Antibody Fv replacements against archaeal transcription factor E

The target is transcription factor E from Methanococcus maripaludis, an archaeal protein that assists transcription initiation. The site considered here spans a helix, nearby strands and their adjoining loops, with a mixture of charged side chains and tyrosines.

Target sequence: MLENPLIQQVLFEIMDEDVVGFDVLSVLINTNEVTDDEISRQLDVKLNNIRRILYKLYEARLVDYNREKDEETNWYTYTWKPSLEKVPALVAKKMKNVLKDLKEQLELEETNMFFFCSDCEIKFTFEDAMDSGFRCPQCGGMMYEYDNKKDISILKEQINYLEDEFNKNPLFSAY

Starting Fv: VH: EVQLVQSGAEVKKPGESLKISCKGSGYTFTDFFMHWVRQAPGQRLEWMGSIYAGDGSTAYNQKFKDRFVFSLDTSVSTAYLQISSLKAEDTAVYYCARLVDMYLDYWGQGTTVTVSS VL: DIQMTQSPSSVSASVGDRVTITCSASQGIKDDLNWYQQKPGKAPKLLIYHADNLQSGVPSRFSGSGSGTDFTLTISSLQPEDFATYYCQYDNPKRGTFGGGTKLEIK

Predicted structure:
Amino acid sequence: MLENPLIQQVLFEIMDEDVVGFDVLSVLINTNEVTDDEISRQLDVKLNNIRRILYKLYEARLVDYNREKDEETNWYTYTWKPSLEKVPALVAKKMKNVLKDLKEQLELEETNMFFFCSDCEIKFTFEDAMDSGFRCPQCGGMMYEYDNKKDISILKEQINYLEDEFNKNPLFSAY
Amino acid sequence: EVQLVQSGAEVKKPGESLKISCKGSGYTFTDFFMHWVRQAPGQRLEWMGSIYAGDGSTAYNQKFKDRFVFSLDTSVSTAYLQISSLKAEDTAVYYCARLVDMYLDYWGQGTTVTVSS
Amino acid sequence: DIQMTQSPSSVSASVGDRVTITCSASQGIKDDLNWYQQKPGKAPKLLIYHADNLQSGVPSRFSGSGSGTDFTLTISSLQPEDFATYYCQYDNPKRGTFGGGTKLEIK
């Protein structure tokens, strides 16, 4: 599951780009049920930071927990497990939206002419460049016609990659 | 013994800024989250957000994301709440409280803030 | 967002009475529910954590129960010092949510 690049991308967003969250989730998947203290020890991350990440995942419904009191010490032990049955549906919805956005951007790139300010590294449509007299509105430098063939190629590759990954993977077969 | 000691009462005018301090003692300050809680006169307790003293990471109640800033000085075991562009509606008592194991076990005494023209 | 609904908003009772205060969560929160007591002009004080665990130094007449969405604070025999406002709260490192409070007045 975590090896799938589409799943990785969506989970990364859910965790607000916290790379430790992937390490936590990997430990959960590999062990199926583990204490928060053991996660903290395995990853060499403070227990309260592990709990912060675990509760972020819990509110996203990606993990679940039990809490047990040791009657002799009155200390609590948290046992966590993955709850990933809804992940394929979540990823499928997100990827369909990303594909839609990429295809819209591809149409924009294929149907417009662009001009570029090399000093600011900003691309403008022909209409915007003409409105500014072909001078960069930010720096006043001359703008020159931009060859967007690479941009188009990259967008096509991204669209093909996502469609291929989405159609090939059995985790997404019902979507 | 764990103690949270807050700075004293403040009387301010609209548009001014203030910074409330919360000094922790009797525990390892950097191991715990600190929560900020507001209580307007006669009103309920209202959670404002939290800061982790170990790395400064924050979470804000969306209501307070604009003019309210949490910060730390770990060298003196102190958390701060900064309020900018004060409004009359900011008149309240502001509490800091320590999070332990998903509950707030120790609270500061509160800082009364009055904003009036 | 998780909402905490507390009832009643106020109650008057006599010394020795049994008082029950309820708190409902808008979605399941397991046992992540705490109870606080606040006396006028004072900071809140923790009474019950994780739904049913009594904090050290809190009298045994206080008890908590419930899990999931419905929780109860009970005072088995009301004492004069129990005159206060009581709050339930869902808390974790990313979120805290208080109930509306229950003001307990002694007749």

All structures and binding effects here come from model predictions, and none is an experimental finding. HC and LC denote the binder's heavy and light chains, each numbered sequentially rather than by an antibody scheme. Every variant is built on and compared with the baseline, the best design up to that point. The first baseline is the starting Fv, which has no reliable placement on the target.

HC D101E + LC K30Y + LC H50D gives a predicted loss. The replacements lengthen an acid in CDR-H3, exchange a CDR-L1 lysine for an aromatic ring and add an acid to CDR-L2. Neither design docks convincingly, so contacts cannot explain the difference.

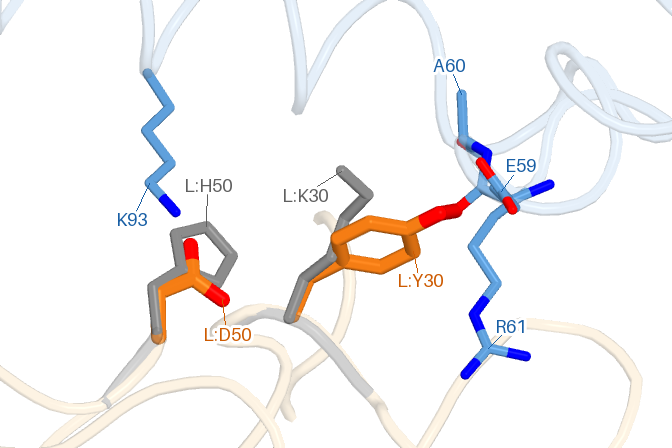
LC K30Y + LC H50D near target Glu59, Arg61 and Lys93, with the old binder laid onto the new pose, old side chains gray, new ones orange and target residues blue. These views use one predicted model apiece and draw its polar contacts as dashes; the text counts only contacts that most of the models share.

LC D32F + LC H50Q + LC K94H is disfavored by the calculation. A CDR-L1 acid becomes aromatic, CDR-L2 trades imidazole for an amide, and CDR-L3 loses a full positive charge. The binding mode stays undefined, and the starting Fv is kept.

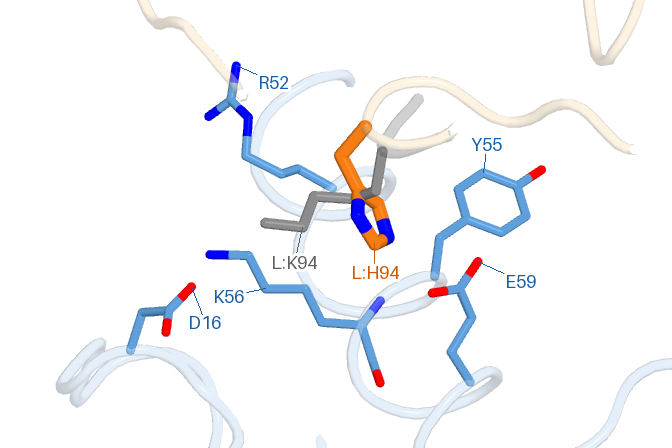
LC K94H with target Asp16, Arg52, Tyr55, Lys56 and Glu59.

With LC D32Y + LC N92R, predicted binding is reduced. Removing an acid and adding an arginine makes the light chain more positive, which might sit poorly against a site rich in bases, though there is no trustworthy geometry to support that idea.

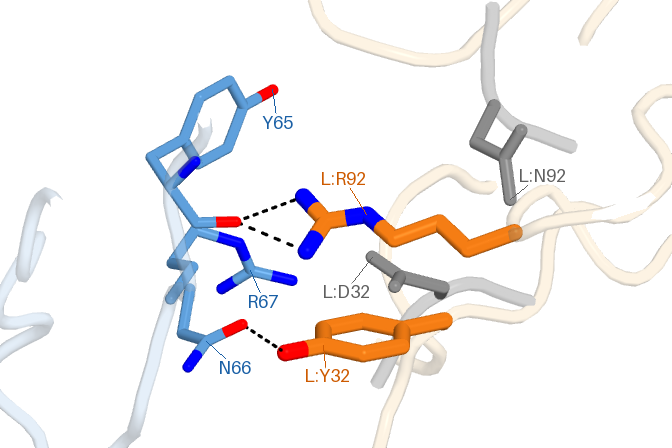
LC N92R + LC D32Y near target Tyr65, Asn66 and Arg67, with the old binder laid onto the new pose.

HC D101P + LC D31F + LC Y90T brings a predicted loss. Two acids disappear, proline constrains CDR-H3, and a CDR-L3 ring shrinks to threonine. Placement remains uncertain, leaving the cause unknown.

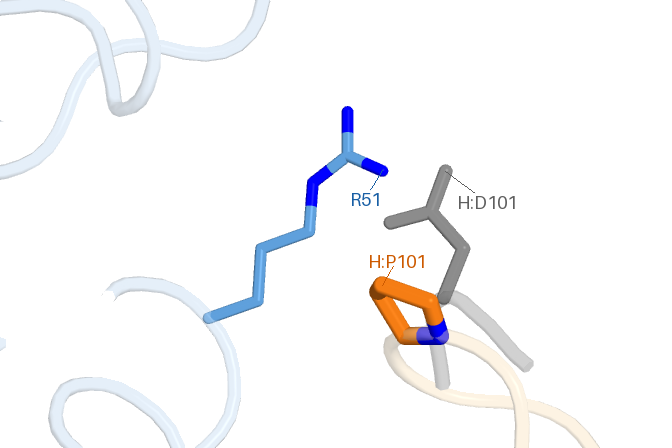
HC D101P beside target Arg51, with the old binder laid onto the new pose.

The calculation disfavors LC H50F + LC N92D. Phenylalanine removes the hydrogen-bonding groups of LC His50, while aspartate puts a charge where LC Asn92 is neutral. No dependable interface emerges from which to judge either.

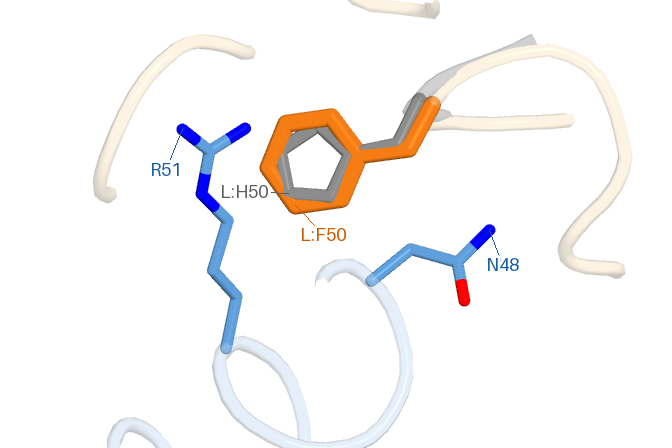
LC H50F near target Asn48 and Arg51, with the old binder laid onto the new pose.

For HC F32L + HC Y52F + LC Y90L, predicted binding is reduced. Two rings become leucines and a third loses its hydroxyl. These more hydrophobic, less polar loops yield no settled complex, so the baseline is still the starting Fv.

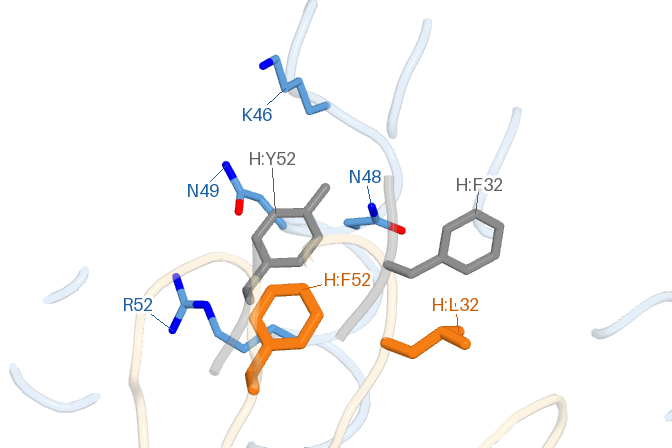
HC Y52F + HC F32L with target Lys46, Asn48, Asn49 and Arg52.

HC F32Y + HC S57R + LC D31W gives a predicted gain and becomes the baseline. The Fv now takes a defined position. In CDR-L1, LC Trp31 lies against target Tyr65, Asn66 and Arg67, a strand surface that plausibly suits a broad ring better than a short acid. In CDR-H2, HC Arg57 forms a salt bridge with target Asp16, although it also approaches the like charges of target Arg52 and Lys56. HC Tyr32 only grazes target Asn48. Because the three arrive together, their shares of the gain cannot be separated.

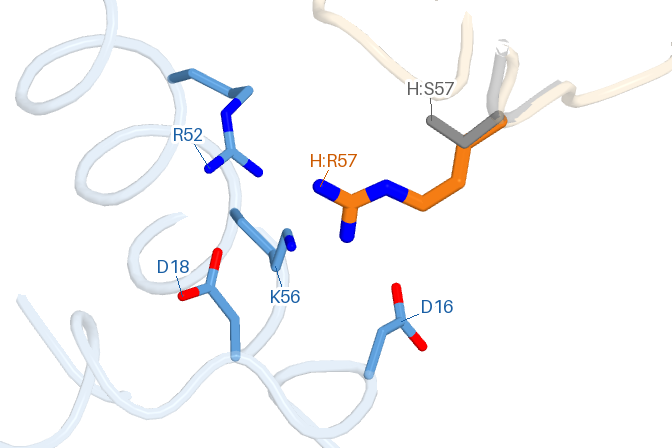
HC S57R with target Asp16, Asp18, Arg52 and Lys56, with the old binder laid onto the new pose.

HC Y32D + LC W31F + LC K94R leaves predicted binding essentially unchanged and is not carried forward. HC Asp32 turns the glancing contact with target Asn48 into a hydrogen bond. LC Phe31 still covers target Tyr65 and Arg67 and makes a backbone hydrogen bond to Tyr65, but no longer packs against Asn66. In CDR-L3, the salt bridge from LC Lys94 to target Asp16 gives way to one from LC Arg94 to target Glu59, with the arginine resting on target Arg52 and Lys56, close to the latter's charge. These exchanges may cancel, and a smaller aromatic appears tolerable at LC position 31.

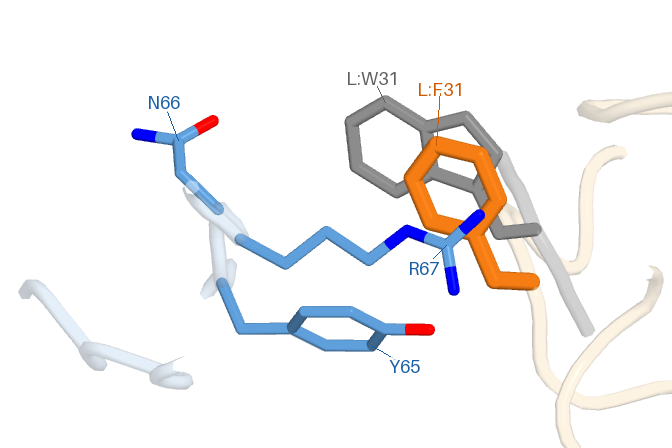
LC W31F against target Tyr65, Asn66 and Arg67.

HC F33W + LC D32W produces a large predicted loss. In the baseline, HC Phe33 of CDR-H1 rests on target Arg52, and LC Asp32 packs against and hydrogen-bonds to target Tyr58 and Tyr65. The variant has no reliable placement. Either indole could crowd the interface, and the light-chain one also removes a carboxylate well suited to tyrosine hydroxyls.

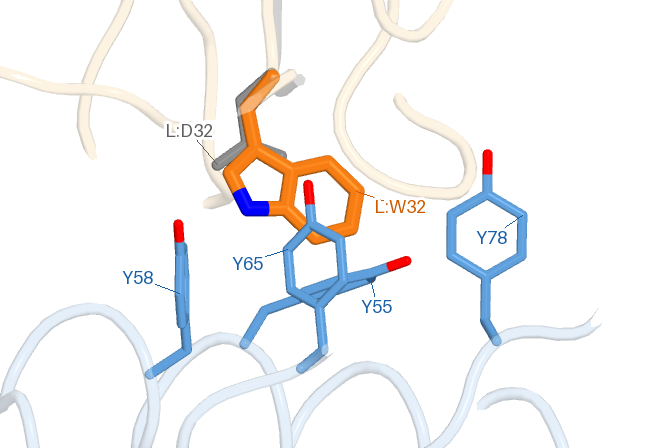
LC D32W among target Tyr55, Tyr58, Tyr65 and Tyr78, with the variant laid onto the earlier pose.

LC W31Q + LC D32L + LC N53W is strongly disfavored by the calculation. It removes the ring from the target strand, strips LC position 32 of its hydrogen-bonding side chain, and adds bulk in CDR-L2 where LC Asn53 meets target Tyr76. The defined binding mode disappears, and any of the three could contribute.

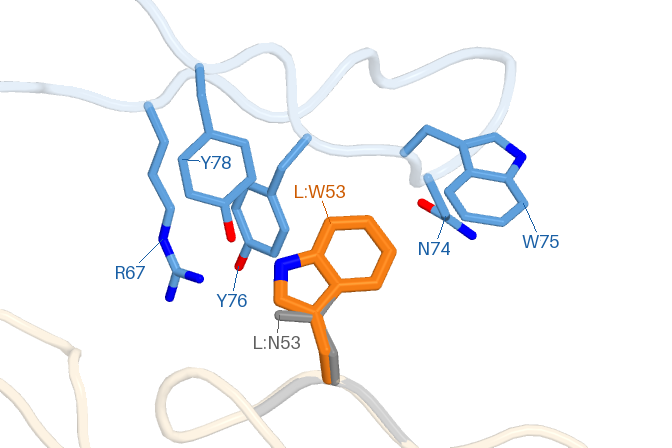
LC N53W near target Arg67, Trp75, Tyr76 and Tyr78, with the variant laid onto the earlier pose.

Predicted binding is sharply reduced by HC Y52W + HC M102Y + LC W31S. HC Tyr52 and HC Met102, which pack against target Arg52 and Tyr55 respectively, both grow larger, while serine offers little of the surface that LC Trp31 presents to the strand. Crowding on the helix or lost strand packing could account for the now uncertain docking.

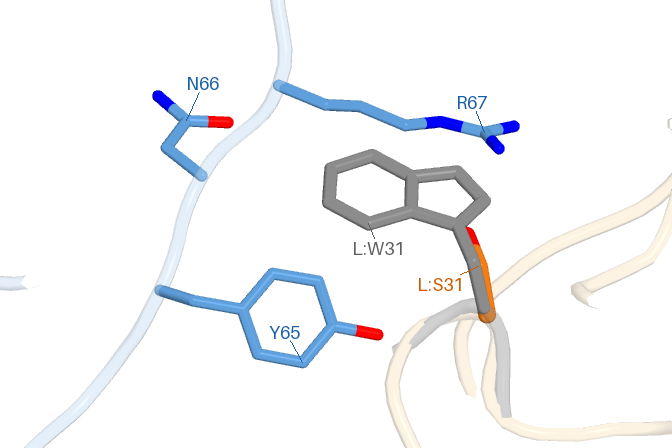
LC W31S beside target Tyr65, Asn66 and Arg67, with the variant laid onto the earlier pose.

HC Y32N + LC I29W + LC R95K leads to a large predicted loss. The original residues make only marginal contact with target Asn48, Tyr58 and Glu59 respectively, so their contacts hardly explain why the complex loses definition. One possibility is that tryptophan distorts CDR-L1, since this position usually points inward and supports the loop.

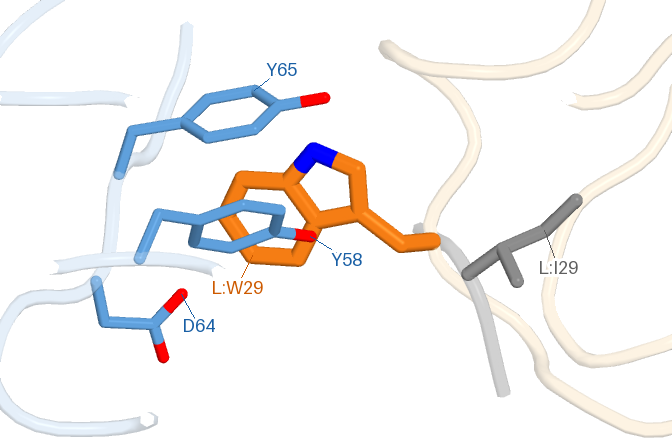
LC I29W near target Tyr58, Asp64 and Tyr65, with the variant laid onto the earlier pose.

The calculation strongly disfavors HC Y32T + LC Y90D. LC Tyr90 hydrogen-bonds to target Glu59 in the baseline, whereas aspartate is shorter and carries the same charge as that partner. This seems likelier to explain the loss of a credible placement than the change to the peripheral HC Tyr32, but neither is tested alone.

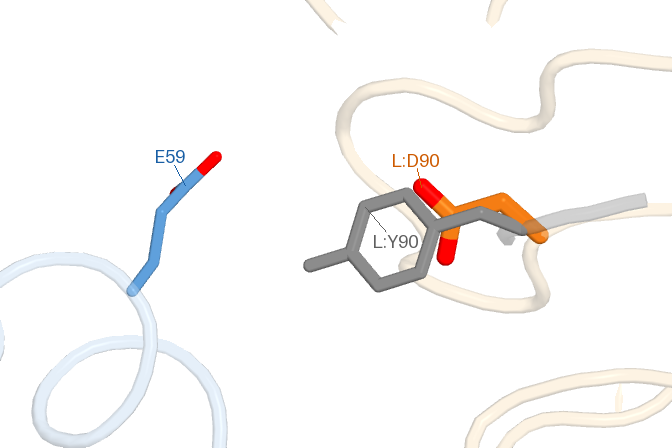
LC Y90D with target Glu59.

HC R57S + HC M102F + LC W31D gives a large predicted loss. Two replacements restore starting residues, removing the arginine that pairs with target Asp16 and the ring on the target strand. The third substitutes a rigid ring for the flexible methionine against target Tyr55. As with the starting Fv, docking is unresolved, which fits a role for HC Arg57 or LC Trp31 without clearing the phenylalanine.

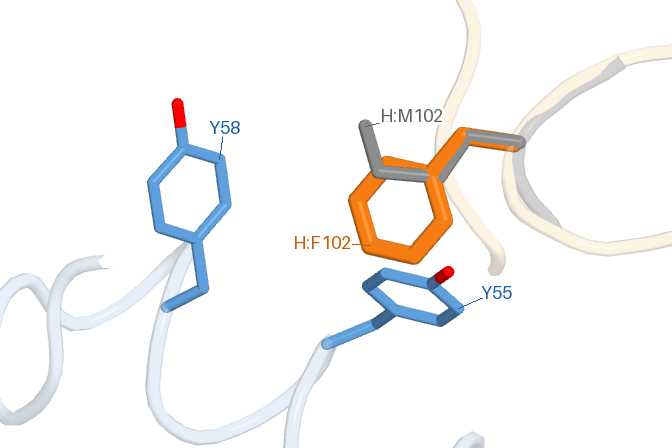
HC M102F near target Tyr55 and Tyr58, with the variant laid onto the earlier pose.

With LC K94L + LC G96S, predicted binding is greatly improved, and both are carried forward. LC Leu94 gives up the lysine's salt bridge to target Asp16 and packs against target Tyr55 and Lys56. A neutral aliphatic group can use the ring and the lysine's hydrocarbon stem without adding positive charge to a basic helix, which may be an advantage over both lysine and arginine. LC Ser96 makes no persistent target contact but could help shape CDR-L3, so the leucine cannot take sole credit. Elsewhere, LC Asp52 loses its packing on target Tyr76.

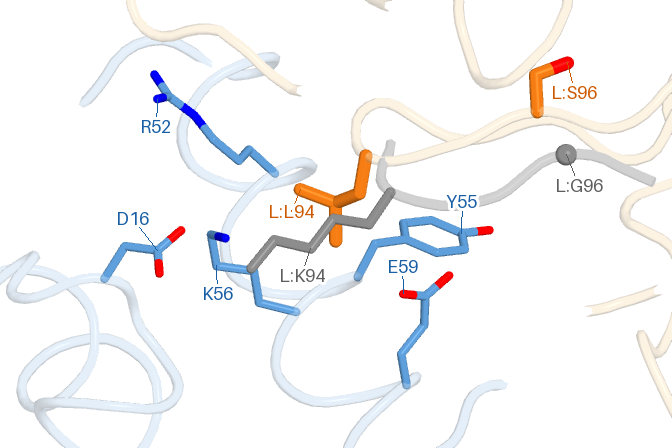
LC K94L + LC G96S with target Asp16, Arg52, Tyr55, Lys56 and Glu59.

LC K30N + LC N53L + LC L94V yields a predicted gain and replaces the baseline. LC Asn30 preserves the lysine's packing on target Tyr58 and Tyr65 and its hydrogen bond to the Tyr65 backbone, while the salt bridge to target Asp64 becomes a hydrogen bond. LC Leu53 keeps the contact with target Tyr76, now through a nonpolar side chain. LC Val94 adds target Arg52 to its neighbors Tyr55 and Lys56. Nearby, LC Pro93 gains packing on target Arg51 as HC Asp101 loses it. HC Arg57 shifts its salt bridge from target Asp18 to Asp16, and HC Asp101 is no longer close to the like charge of target Asp36. The gain may reflect this overall reseating as much as any single replacement.

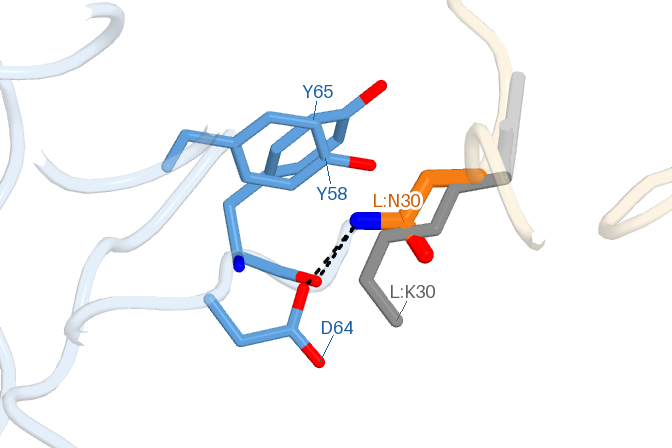
LC K30N with target Tyr58, Asp64 and Tyr65.

This variant is the best of the run, with a confidently modelled interface and a large predicted gain over the start. It carries HC F32Y + HC S57R + LC K30N + LC D31W + LC N53L + LC K94V + LC G96S.

Final Fv: VH: EVQLVQSGAEVKKPGESLKISCKGSGYTFTDYFMHWVRQAPGQRLEWMGSIYAGDGRTAYNQKFKDRFVFSLDTSVSTAYLQISSLKAEDTAVYYCARLVDMYLDYWGQGTTVTVSS VL: DIQMTQSPSSVSASVGDRVTITCSASQGINWDLNWYQQKPGKAPKLLIYHADLLQSGVPSRFSGSGSGTDFTLTISSLQPEDFATYYCQYDNPVRSTFGGGTKLEIK

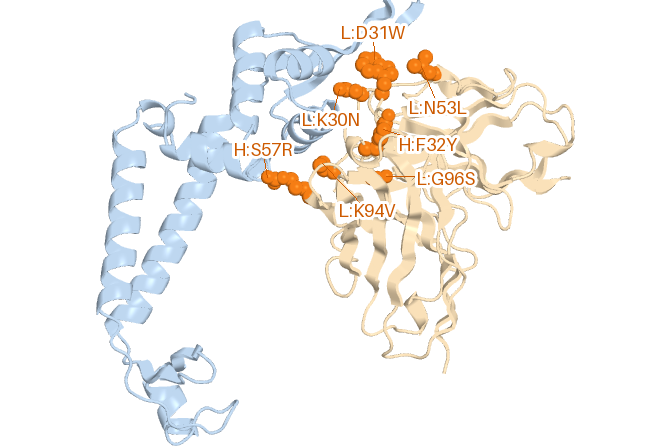
The whole final complex, with the target pale blue, the binder pale orange and side chains that differ from the start as orange spheres.

On the target helix, the predictions favor compact nonpolar packing surrounded by complementary charges. LC Pro93, LC Val94 and HC Met102 together cover target Arg51, Arg52, Tyr55 and Lys56, while HC Phe33 and HC Tyr52 meet target Asn48. HC Asp31, Asp55 and Asp101 pair with target Lys46, Arg52 and Arg51 respectively, and HC Arg57 reaches target Asp16. Target Glu59 takes hydrogen bonds from LC Tyr90 and Asn92 and a salt bridge from LC Arg95.

On the strands, the predictions favor an aromatic at LC position 31 against target Tyr65 and Arg67, flanked by the small hydrogen-bonding residues LC Asn30 and Asp32. LC His50, Asp52 and Leu53 extend the interface to target Tyr78, Arg67 and Tyr76 respectively.

The calculations argue against a small or polar residue at LC position 31, a hydrophobic one at LC 32, losing the tyrosine at LC 90, keeping a positive charge at LC 94, and enlarging the heavy-chain residues on the helix. Each of these preferences is inferred from replacements made in combination.